# Fitting a nanobody to a polyketide cyclase family protein

The surface covered by this nanobody combined loops rich in aromatic residues, helices bearing aliphatic and histidine side chains, and part of a beta sheet. It belonged to a polyketide cyclase/dehydrase/lipid transport protein from Actinomycetota.

Target sequence: MERLSYIDEHAREVDANRDRAWKAVCRVAGTDPANPSGAMTGFAVESAEEPSRLALHGRHWFSRYQLIFELDEHGPGRTTVRAITRAEFPGPHGKVYRALVIGTGGHVLVVRWMLRKIAAAA

Starting nanobody sequence: QLQLVESGGGLVQAGGSLRLSCTASGSTFIMGWFRQGPGKEREFVAYISVSSGITYYADSVKGRFTISRDNAKNTLYLQMNSLKSEDTAVYYCAAVRFPSLFAVDVWGKGTRVTVSS

Backbone model:
């Protein structure tokens, strides 16, 4: 089974302990059953190691992707949330799509937007 | 919710031409065409980036099909020339709304194209 290729990672400090940051990650990613209207994504849970690592995966017609959140607590009330992206772009049409999304900076904006929402929800 | 409405399908003789249209109810990042022939999986045909105008075509249609867009009408076109029986399929308009790896695909209901010998 082939691993998806590394794309990038981004991190943000969250003013919350790791348990609270974890709940915020789950809410934004749409994996919290208690808040089903909180987020809408094309993701399914691949694995969850609460409260430290949540791996999500999904696909659409240009790509198959994985989004991994890793949470590291640095002290009481301070957690770093890292968003790691892996993806593949099947076929020549997927490779052109990759260039358009990655080359324009659109992917970075979306990931950073998600990290801001996580920090606000914590 | 973005909606895509296709039109222009029909019956055409081999060697003939047909023009498909797809109107979008809102803004899009990329629009394109896929098709599904009898007993086949859905396959990529062509797409166009809305902002840059960059196009890409499947090898099987290159030189015969032209994708274009009327930005004022929010309408995607597929001009199909030199049609072959192998082009018989349901043609689907598809779109991606945002430049994201995580975007959800939007699909039209399809329009049938039949190429007779």
């Amino acid at each position: 089974m082939e691993r998806l290729s590394y794309i990038d990672e981004h991190a943000r400090e969250v003013d919350a302990n790791r348990d609270r940051a974890w709940k915020a990650v789950c809410r934004v990613a749409g994996t919290d059953p208690a808040n089903p209207s909180g987020a809408m994504t094309g993701f399914a849970v691949e694995s969850a190691e609460e409260p430290s690592r949540l791996a999500l995966h999904g696909r659409h017609w240009f790509s198959r992707y994985q989004l991994i959140f890793e949470l590291d607590e640095h002290g009481p009330g301070r957690t770093t949330v890292r968003a790691i992206t892996r993806a593949e772009f099947p076929g020549p049409h997927g490779k052109v799509y990759r260039a358009l999304v990655i080359g324009t900076g659109g992917h970075v904006l979306v990931v950073r937007w998600m990290l801001r929402k996580i920090a606000a929800a914590a | 919710q973005l909606q895509l409405v296709e039109s222009g399908g029909g019956l055409v003789q081999a060697g003939g031409s047909l023009r498909l249209s797809c109107t979008a109810s809102g803004s899009t990042f990329i629009m394109g065409w896929f098709r599904q022939g009898p007993g086949k999986e859905r396959e990529f045909v062509a797409y166009i980036s809305v902002s840059s105008g960059i196009t890409y075509y499947a090898d099987s249609v290159k030189g015969r099909f032209t994708i274009s867009r009327d930005n004022a009408k929010n309408t995607l076109y597929l001009q199909m020339n030199s049609l072959k029986s192998e082009d018989t399929a349901v043609y689907y308009c598809a779109a991606v709304r945002f430049p994201s790896l995580f975007a959800v695909d939007v699909w039209g209901k399809g329009t049938r194209v039949t190429v007779s010998s």

All structures and binding effects here were computed, not measured. Each design was made from the parent, meaning the best design so far. Numbering is sequential along each chain and follows no antibody scheme.

## 1. Binder positions 47 and 102

Tyrosine 47 to leucine was paired with phenylalanine 102 to tyrosine. Tyr47 had hydrogen-bonded to the target backbone at His93 and Tyr97, while Phe102 occupied a target pocket including Phe43, Tyr65 and Leu67. The variant was predicted to bind about as well as the parent and was not kept. Leu47 preserved the packing without those bonds, and Tyr102 hydrogen-bonded to target Thr85, so gains and losses may have balanced.

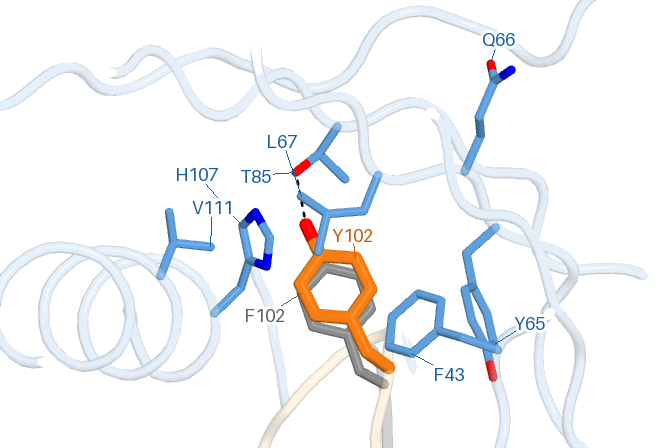
Phenylalanine 102 (gray) to tyrosine (orange), with target residues including Phe43, Tyr65 and Thr85 in blue. Throughout, dashed lines are the polar contacts of just the one model drawn; only those that persist from model to model count as bonds in the text.

## 2. Binder positions 47 and 100

Tyrosine 47 to isoleucine accompanied serine 100 to phenylalanine. Tyr47 had rested against target Phe62, His93 and Val96, and Ser100 against target Val110. Relative to the parent, the pair made a roughly equivalent predicted binder. Both replacements retained that packing, and Phe100 still bonded to target Tyr97 through its backbone, perhaps explaining the tolerance.

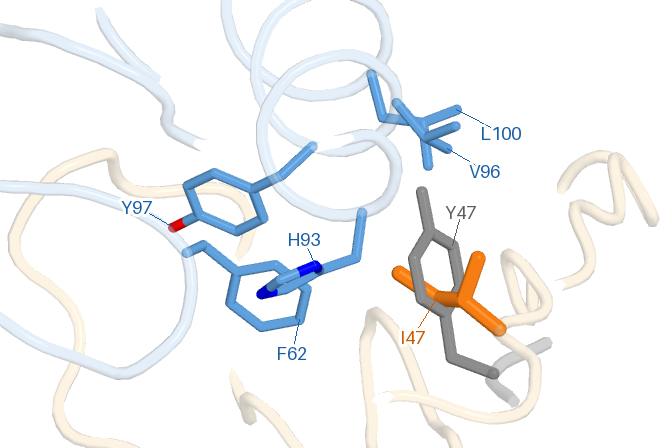
Tyrosine 47 to isoleucine, beside target Phe62, His93 and Val96.

## 3. Binder positions 54 and 56

Isoleucine 54 to leucine came with tyrosine 56 to phenylalanine. Ile54 had grazed the target, whereas Tyr56 covered its Pro92, His93 and Val96. These mutations probably made little difference to modelled binding. Leu54 reached target Leu100 and Phe56 kept the ring contacts, suggesting a dispensable hydroxyl.

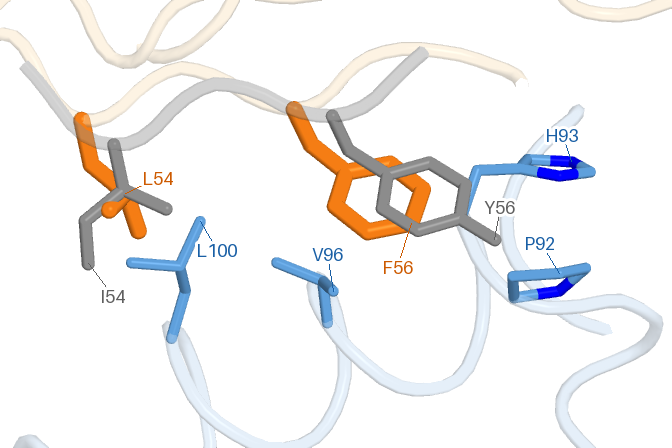
Isoleucine 54 to leucine and tyrosine 56 to phenylalanine, with target Pro92, His93, Val96 and Leu100.

## 4. Binder position 29

Phenylalanine 29 to tryptophan enlarged a ring lying against target Tyr97, Leu100 and Val101. The variant was about as good a predicted binder as the parent. Trp29 met the same residues, so the extra bulk apparently added little.

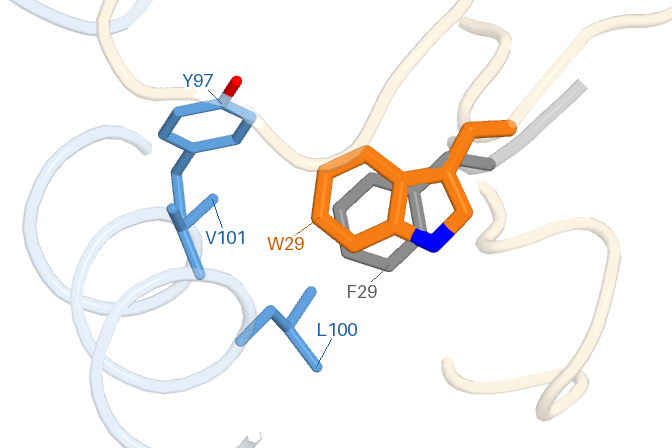
Phenylalanine 29 to tryptophan, near target Tyr97, Leu100 and Val101.

## 5. Binder positions 30 and 105

Isoleucine 30 to tyrosine joined aspartate 105 to tyrosine. Ile30 had touched target Phe62 and Tyr97, and Asp105 had hydrogen-bonded to target His60 and Trp61. The pair made a poorer predicted binder than the parent. No reliable binding geometry emerged; either new ring might have crowded the target's aromatic loop.

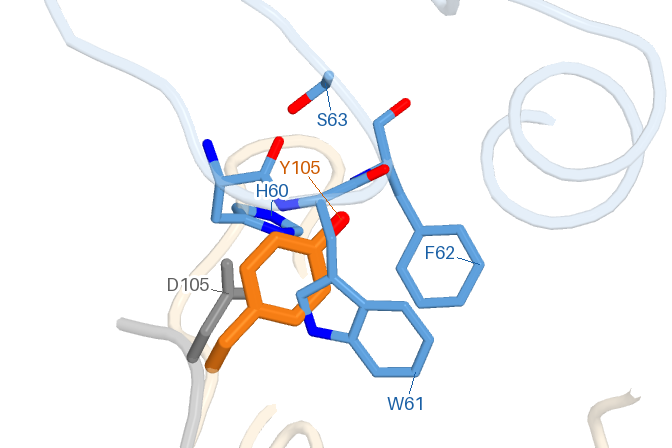
Aspartate 105 to tyrosine, overlaid on the parent's pose beside target His60 and Trp61.

## 6. Binder positions 47 and 102

Tyrosine 47 to serine and phenylalanine 102 to tryptophan altered the contacts with target His93 and the Phe43 pocket, respectively. Together they were expected to impair binding. The model could not place this binder with confidence. Given the earlier tolerance at both sites, serine may have been too small or tryptophan too large.

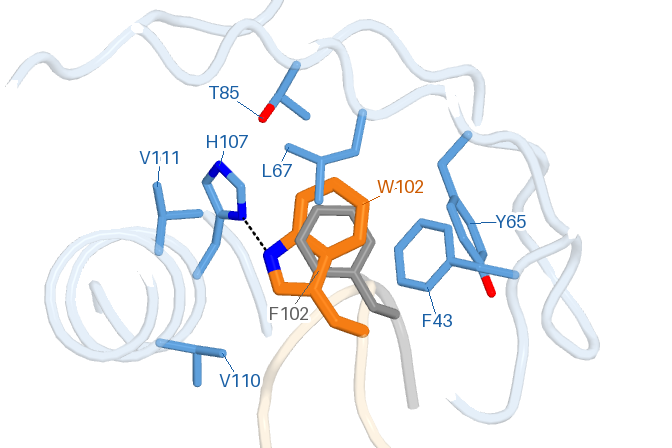
Phenylalanine 102 to tryptophan, among target Phe43, Tyr65 and Leu67.

## 7. Binder positions 95 and 99

Alanine 95 to isoleucine accompanied proline 99 to isoleucine. Ala95 had brushed target Trp61, and Pro99 had leaned on target Gly106. The variant roughly matched the parent in predicted binding. Ile95 found no lasting partner, while Ile99 seemingly supplied the same nonpolar contact as proline.

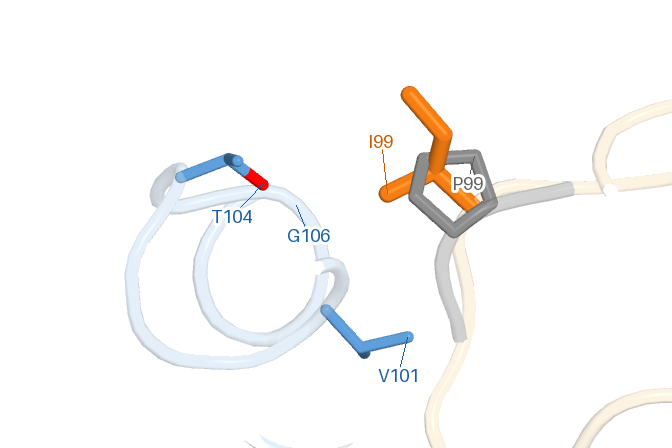
Proline 99 to isoleucine, near target Val101, Thr104 and Gly106.

## 8. Binder positions 103 and 104

Alanine 103 to glutamate came with valine 104 to serine. Ala103 had only skimmed target His60 and Tyr97, and Val104 target Gly42. The pair made a far better predicted binder, which became the parent.

Direct contacts did not explain the gain: Glu103 scarcely met target Thr41, and Ser104 target His60. Elsewhere, binder Phe34 and Phe44 gained contact with target Phe62. Polar side chains may have suited these peripheral sites and let the binder settle differently, but neither mutation was tested alone.

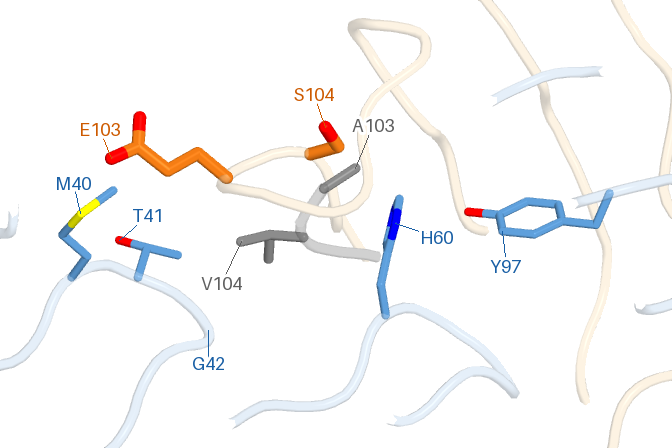
Alanine 103 to glutamate and valine 104 to serine, with target Thr41, Gly42 and His60.

## 9. Binder positions 98 and 103

Phenylalanine 98 to isoleucine was paired with glutamate 103 to glycine. Phe98 had no consistent partner, and Glu103 had just reached target Thr41. The mutations probably weakened modelled binding. Both replacements made only glancing contacts; glycine may have loosened the binder's loop, or the lost ring may have supported it.

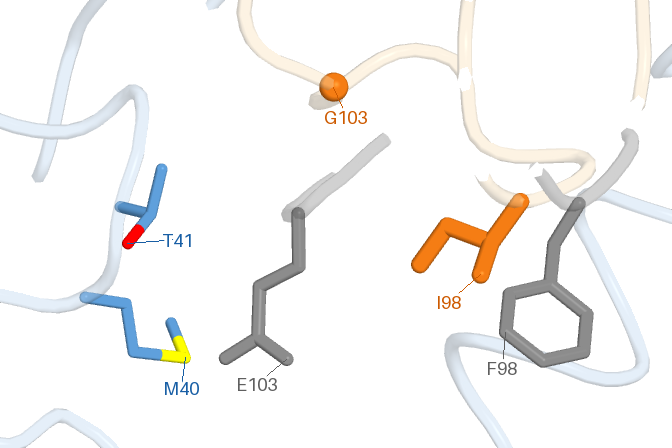
Phenylalanine 98 to isoleucine and glutamate 103 to glycine, with target Met40 and Thr41.

## 10. Binder position 96

Valine 96 to phenylalanine changed a residue nestled against target His60, Trp61 and Tyr97. The variant was a worse predicted binder than the parent. Phe96 traded target Trp61 for Phe62, suggesting that a compact side chain fitted this aromatic cluster better.

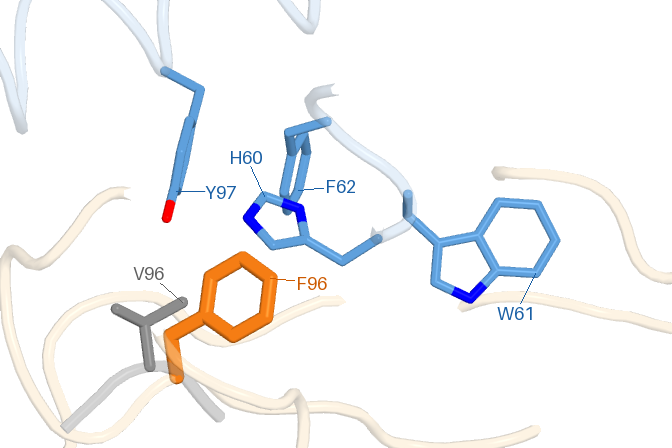
Valine 96 to phenylalanine, among target His60, Trp61, Phe62 and Tyr97.

## 11. Binder position 32

Glycine 32 to tyrosine added a ring where the binder had lightly touched target Trp61. Relative to the parent, it made a far poorer predicted binder. Its placement was uncertain, but there may have been no room for so large a side chain.

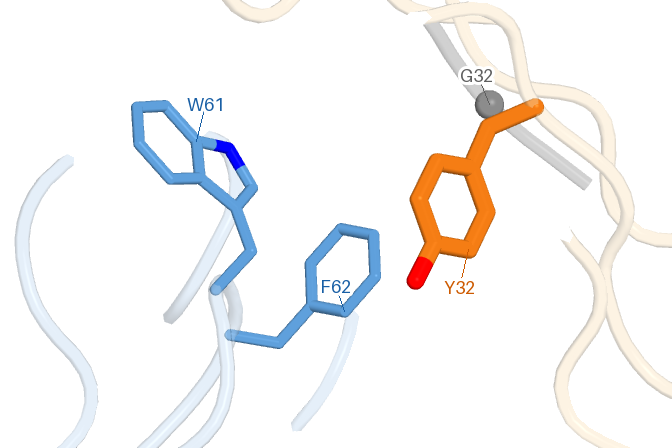
Glycine 32 to tyrosine, beside target Trp61 and Phe62.

## 12. Binder positions 29 and 105

Phenylalanine 29 to tyrosine joined aspartate 105 to methionine. Phe29 had contacted target Leu100, and Asp105 had hydrogen-bonded to the backbone of target Trp61. The pair was expected to impair binding. Tyr29 bonded to the backbone of target Leu100, while Met105 lay against target His60, Trp61 and Phe62. Losing aspartate's hydrogen bonding was a plausible cause, as in design 5, though neither design isolated it.

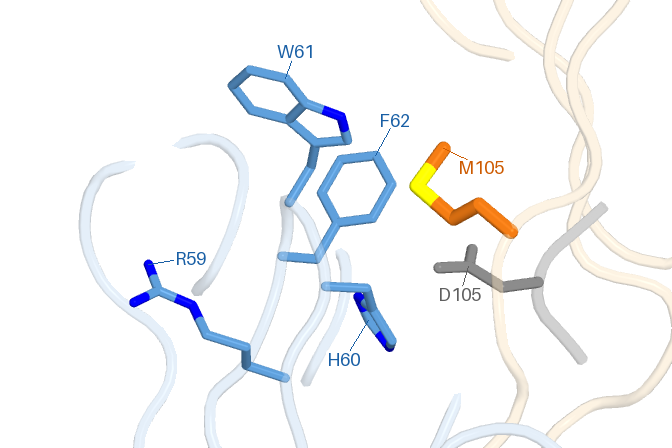
Aspartate 105 to methionine, near target His60, Trp61 and Phe62.

## 13. Binder positions 31 and 100

Methionine 31 to serine accompanied serine 100 to leucine. Met31 had grazed target Trp61, and Ser100 had touched target Val110. The variant was predicted to bind far worse than the parent, and no dependable complex emerged. Since position 100 had accepted phenylalanine in an earlier parent, lost internal support from Met31 was one possible explanation.

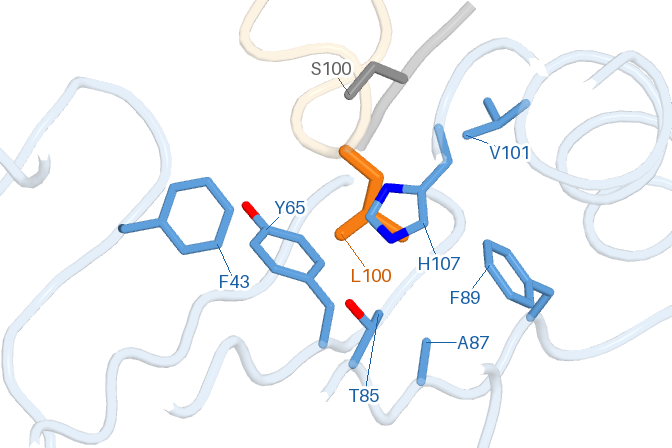
Serine 100 to leucine, with target Tyr65, Phe89 and His107.

## 14. Binder position 95

Alanine 95 to valine enlarged a residue in marginal contact with target Trp61. It probably improved modelled binding, and this design became the parent. The Val95 backbone hydrogen-bonded to target His60 and Trp61, and binder Phe102 reached target Met114. Beta-branched valine may have steadied the strand, although the similarly branched isoleucine had brought no gain in design 7, perhaps owing to its size or different sequence context.

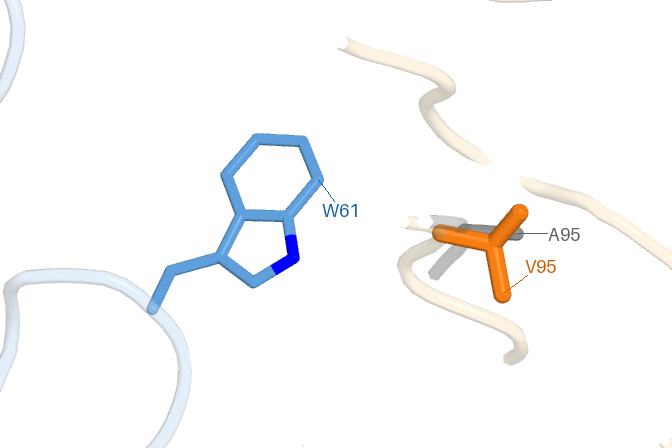
Alanine 95 to valine, beside target Trp61.

## 15. Binder positions 94 and 101

Alanine 94 to leucine came with leucine 101 to valine. Ala94 had touched target Trp61, and Leu101 target Tyr65, Phe89 and Val101. The pair made a better predicted binder, which became the parent.

Leu94 met target Phe62. The binder's new Val101 added packing against target Thr85, Ile102 and His107, and its backbone bonded to target Ser63 and His107. The shorter side chain may have let the loop sit closer, though either mutation could have driven the gain.

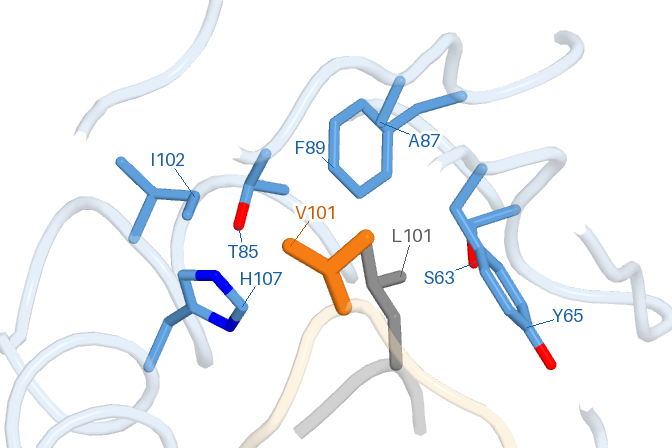
Leucine 101 to valine, among target Ser63, Tyr65, Phe89 and His107.

## 16. Binder positions 49 and 100

Serine 49 to glutamate joined serine 100 to glycine. Ser49 had rested on target Leu100, and Ser100 had hydrogen-bonded to target Tyr97 and His107. The variant was a far worse predicted binder than the parent. Its pose was unresolved; a charge beside leucine or a more flexible loop could have been responsible.

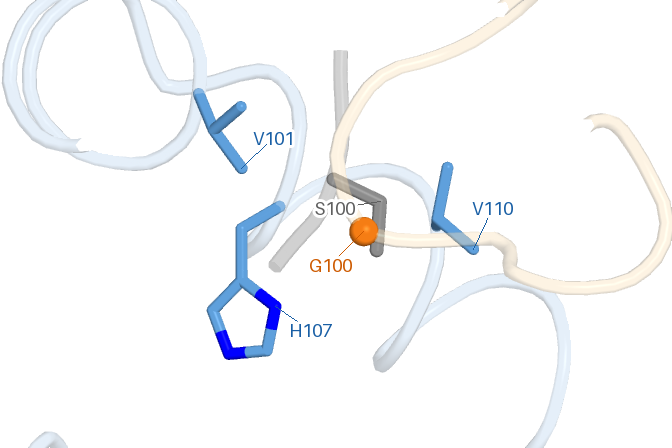
Serine 100 to glycine, near target Val101, His107 and Val110.

## 17. Binder position 99

Proline 99 to asparagine replaced a ring lying against target Gly106 and Val110. Relative to the parent, it made a far poorer predicted binder. Asn99 gained a hydrogen bond to target Thr104 but left Val110, and binder Ser100 lost its bond to target His107. Because isoleucine had been tolerated earlier, nonpolar character may have mattered more than proline's rigidity.

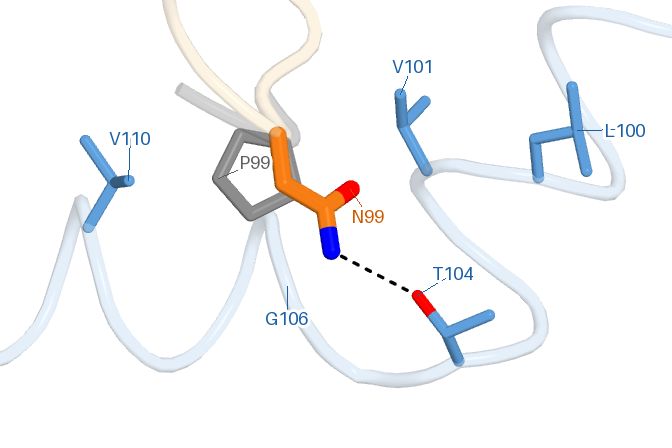
Proline 99 to asparagine, beside target Thr104, Gly106 and Val110.

## What this target wants from a binder

Design 15 was the best overall, predicted to bind far better than the start. It carried alanine 94 to leucine, alanine 95 to valine, leucine 101 to valine, alanine 103 to glutamate and valine 104 to serine.

Final sequence: QLQLVESGGGLVQAGGSLRLSCTASGSTFIMGWFRQGPGKEREFVAYISVSSGITYYADSVKGRFTISRDNAKNTLYLQMNSLKSEDTAVYYCLVVRFPSVFESDVWGKGTRVTVSS

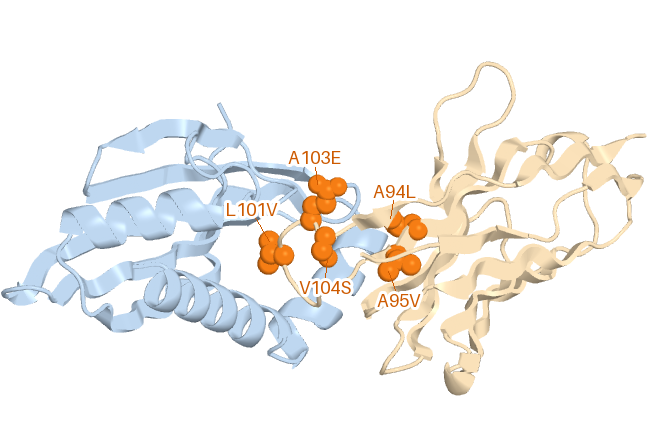
The final complex, with the target pale blue, the binder pale orange and the mutated side chains as orange spheres.

The predictions favored hydrophobic cover for target Trp61 and Phe62, supplied by binder Phe34, Phe44, Tyr47, Leu94 and a compact Val96, with Val95 alongside and Asp105 bonding to target His60. In the binder's long loop, they favored nonpolar Pro99, hydrogen-bonding Ser100, small hydrophobic Val101, a phenylalanine-sized ring at 102 and the polar pair Glu103 and Ser104. Aromatic rings at binder positions 29 and 56 covered the target's helical surface.

The predictions disfavored large rings at binder positions 32 and 96 and asparagine at 99. Less certainly, because the mutations came in pairs, they argued against replacing binder Met31 or Asp105, charging position 49, combining serine at 47 with tryptophan at 102, or placing glycine at 100 or 103.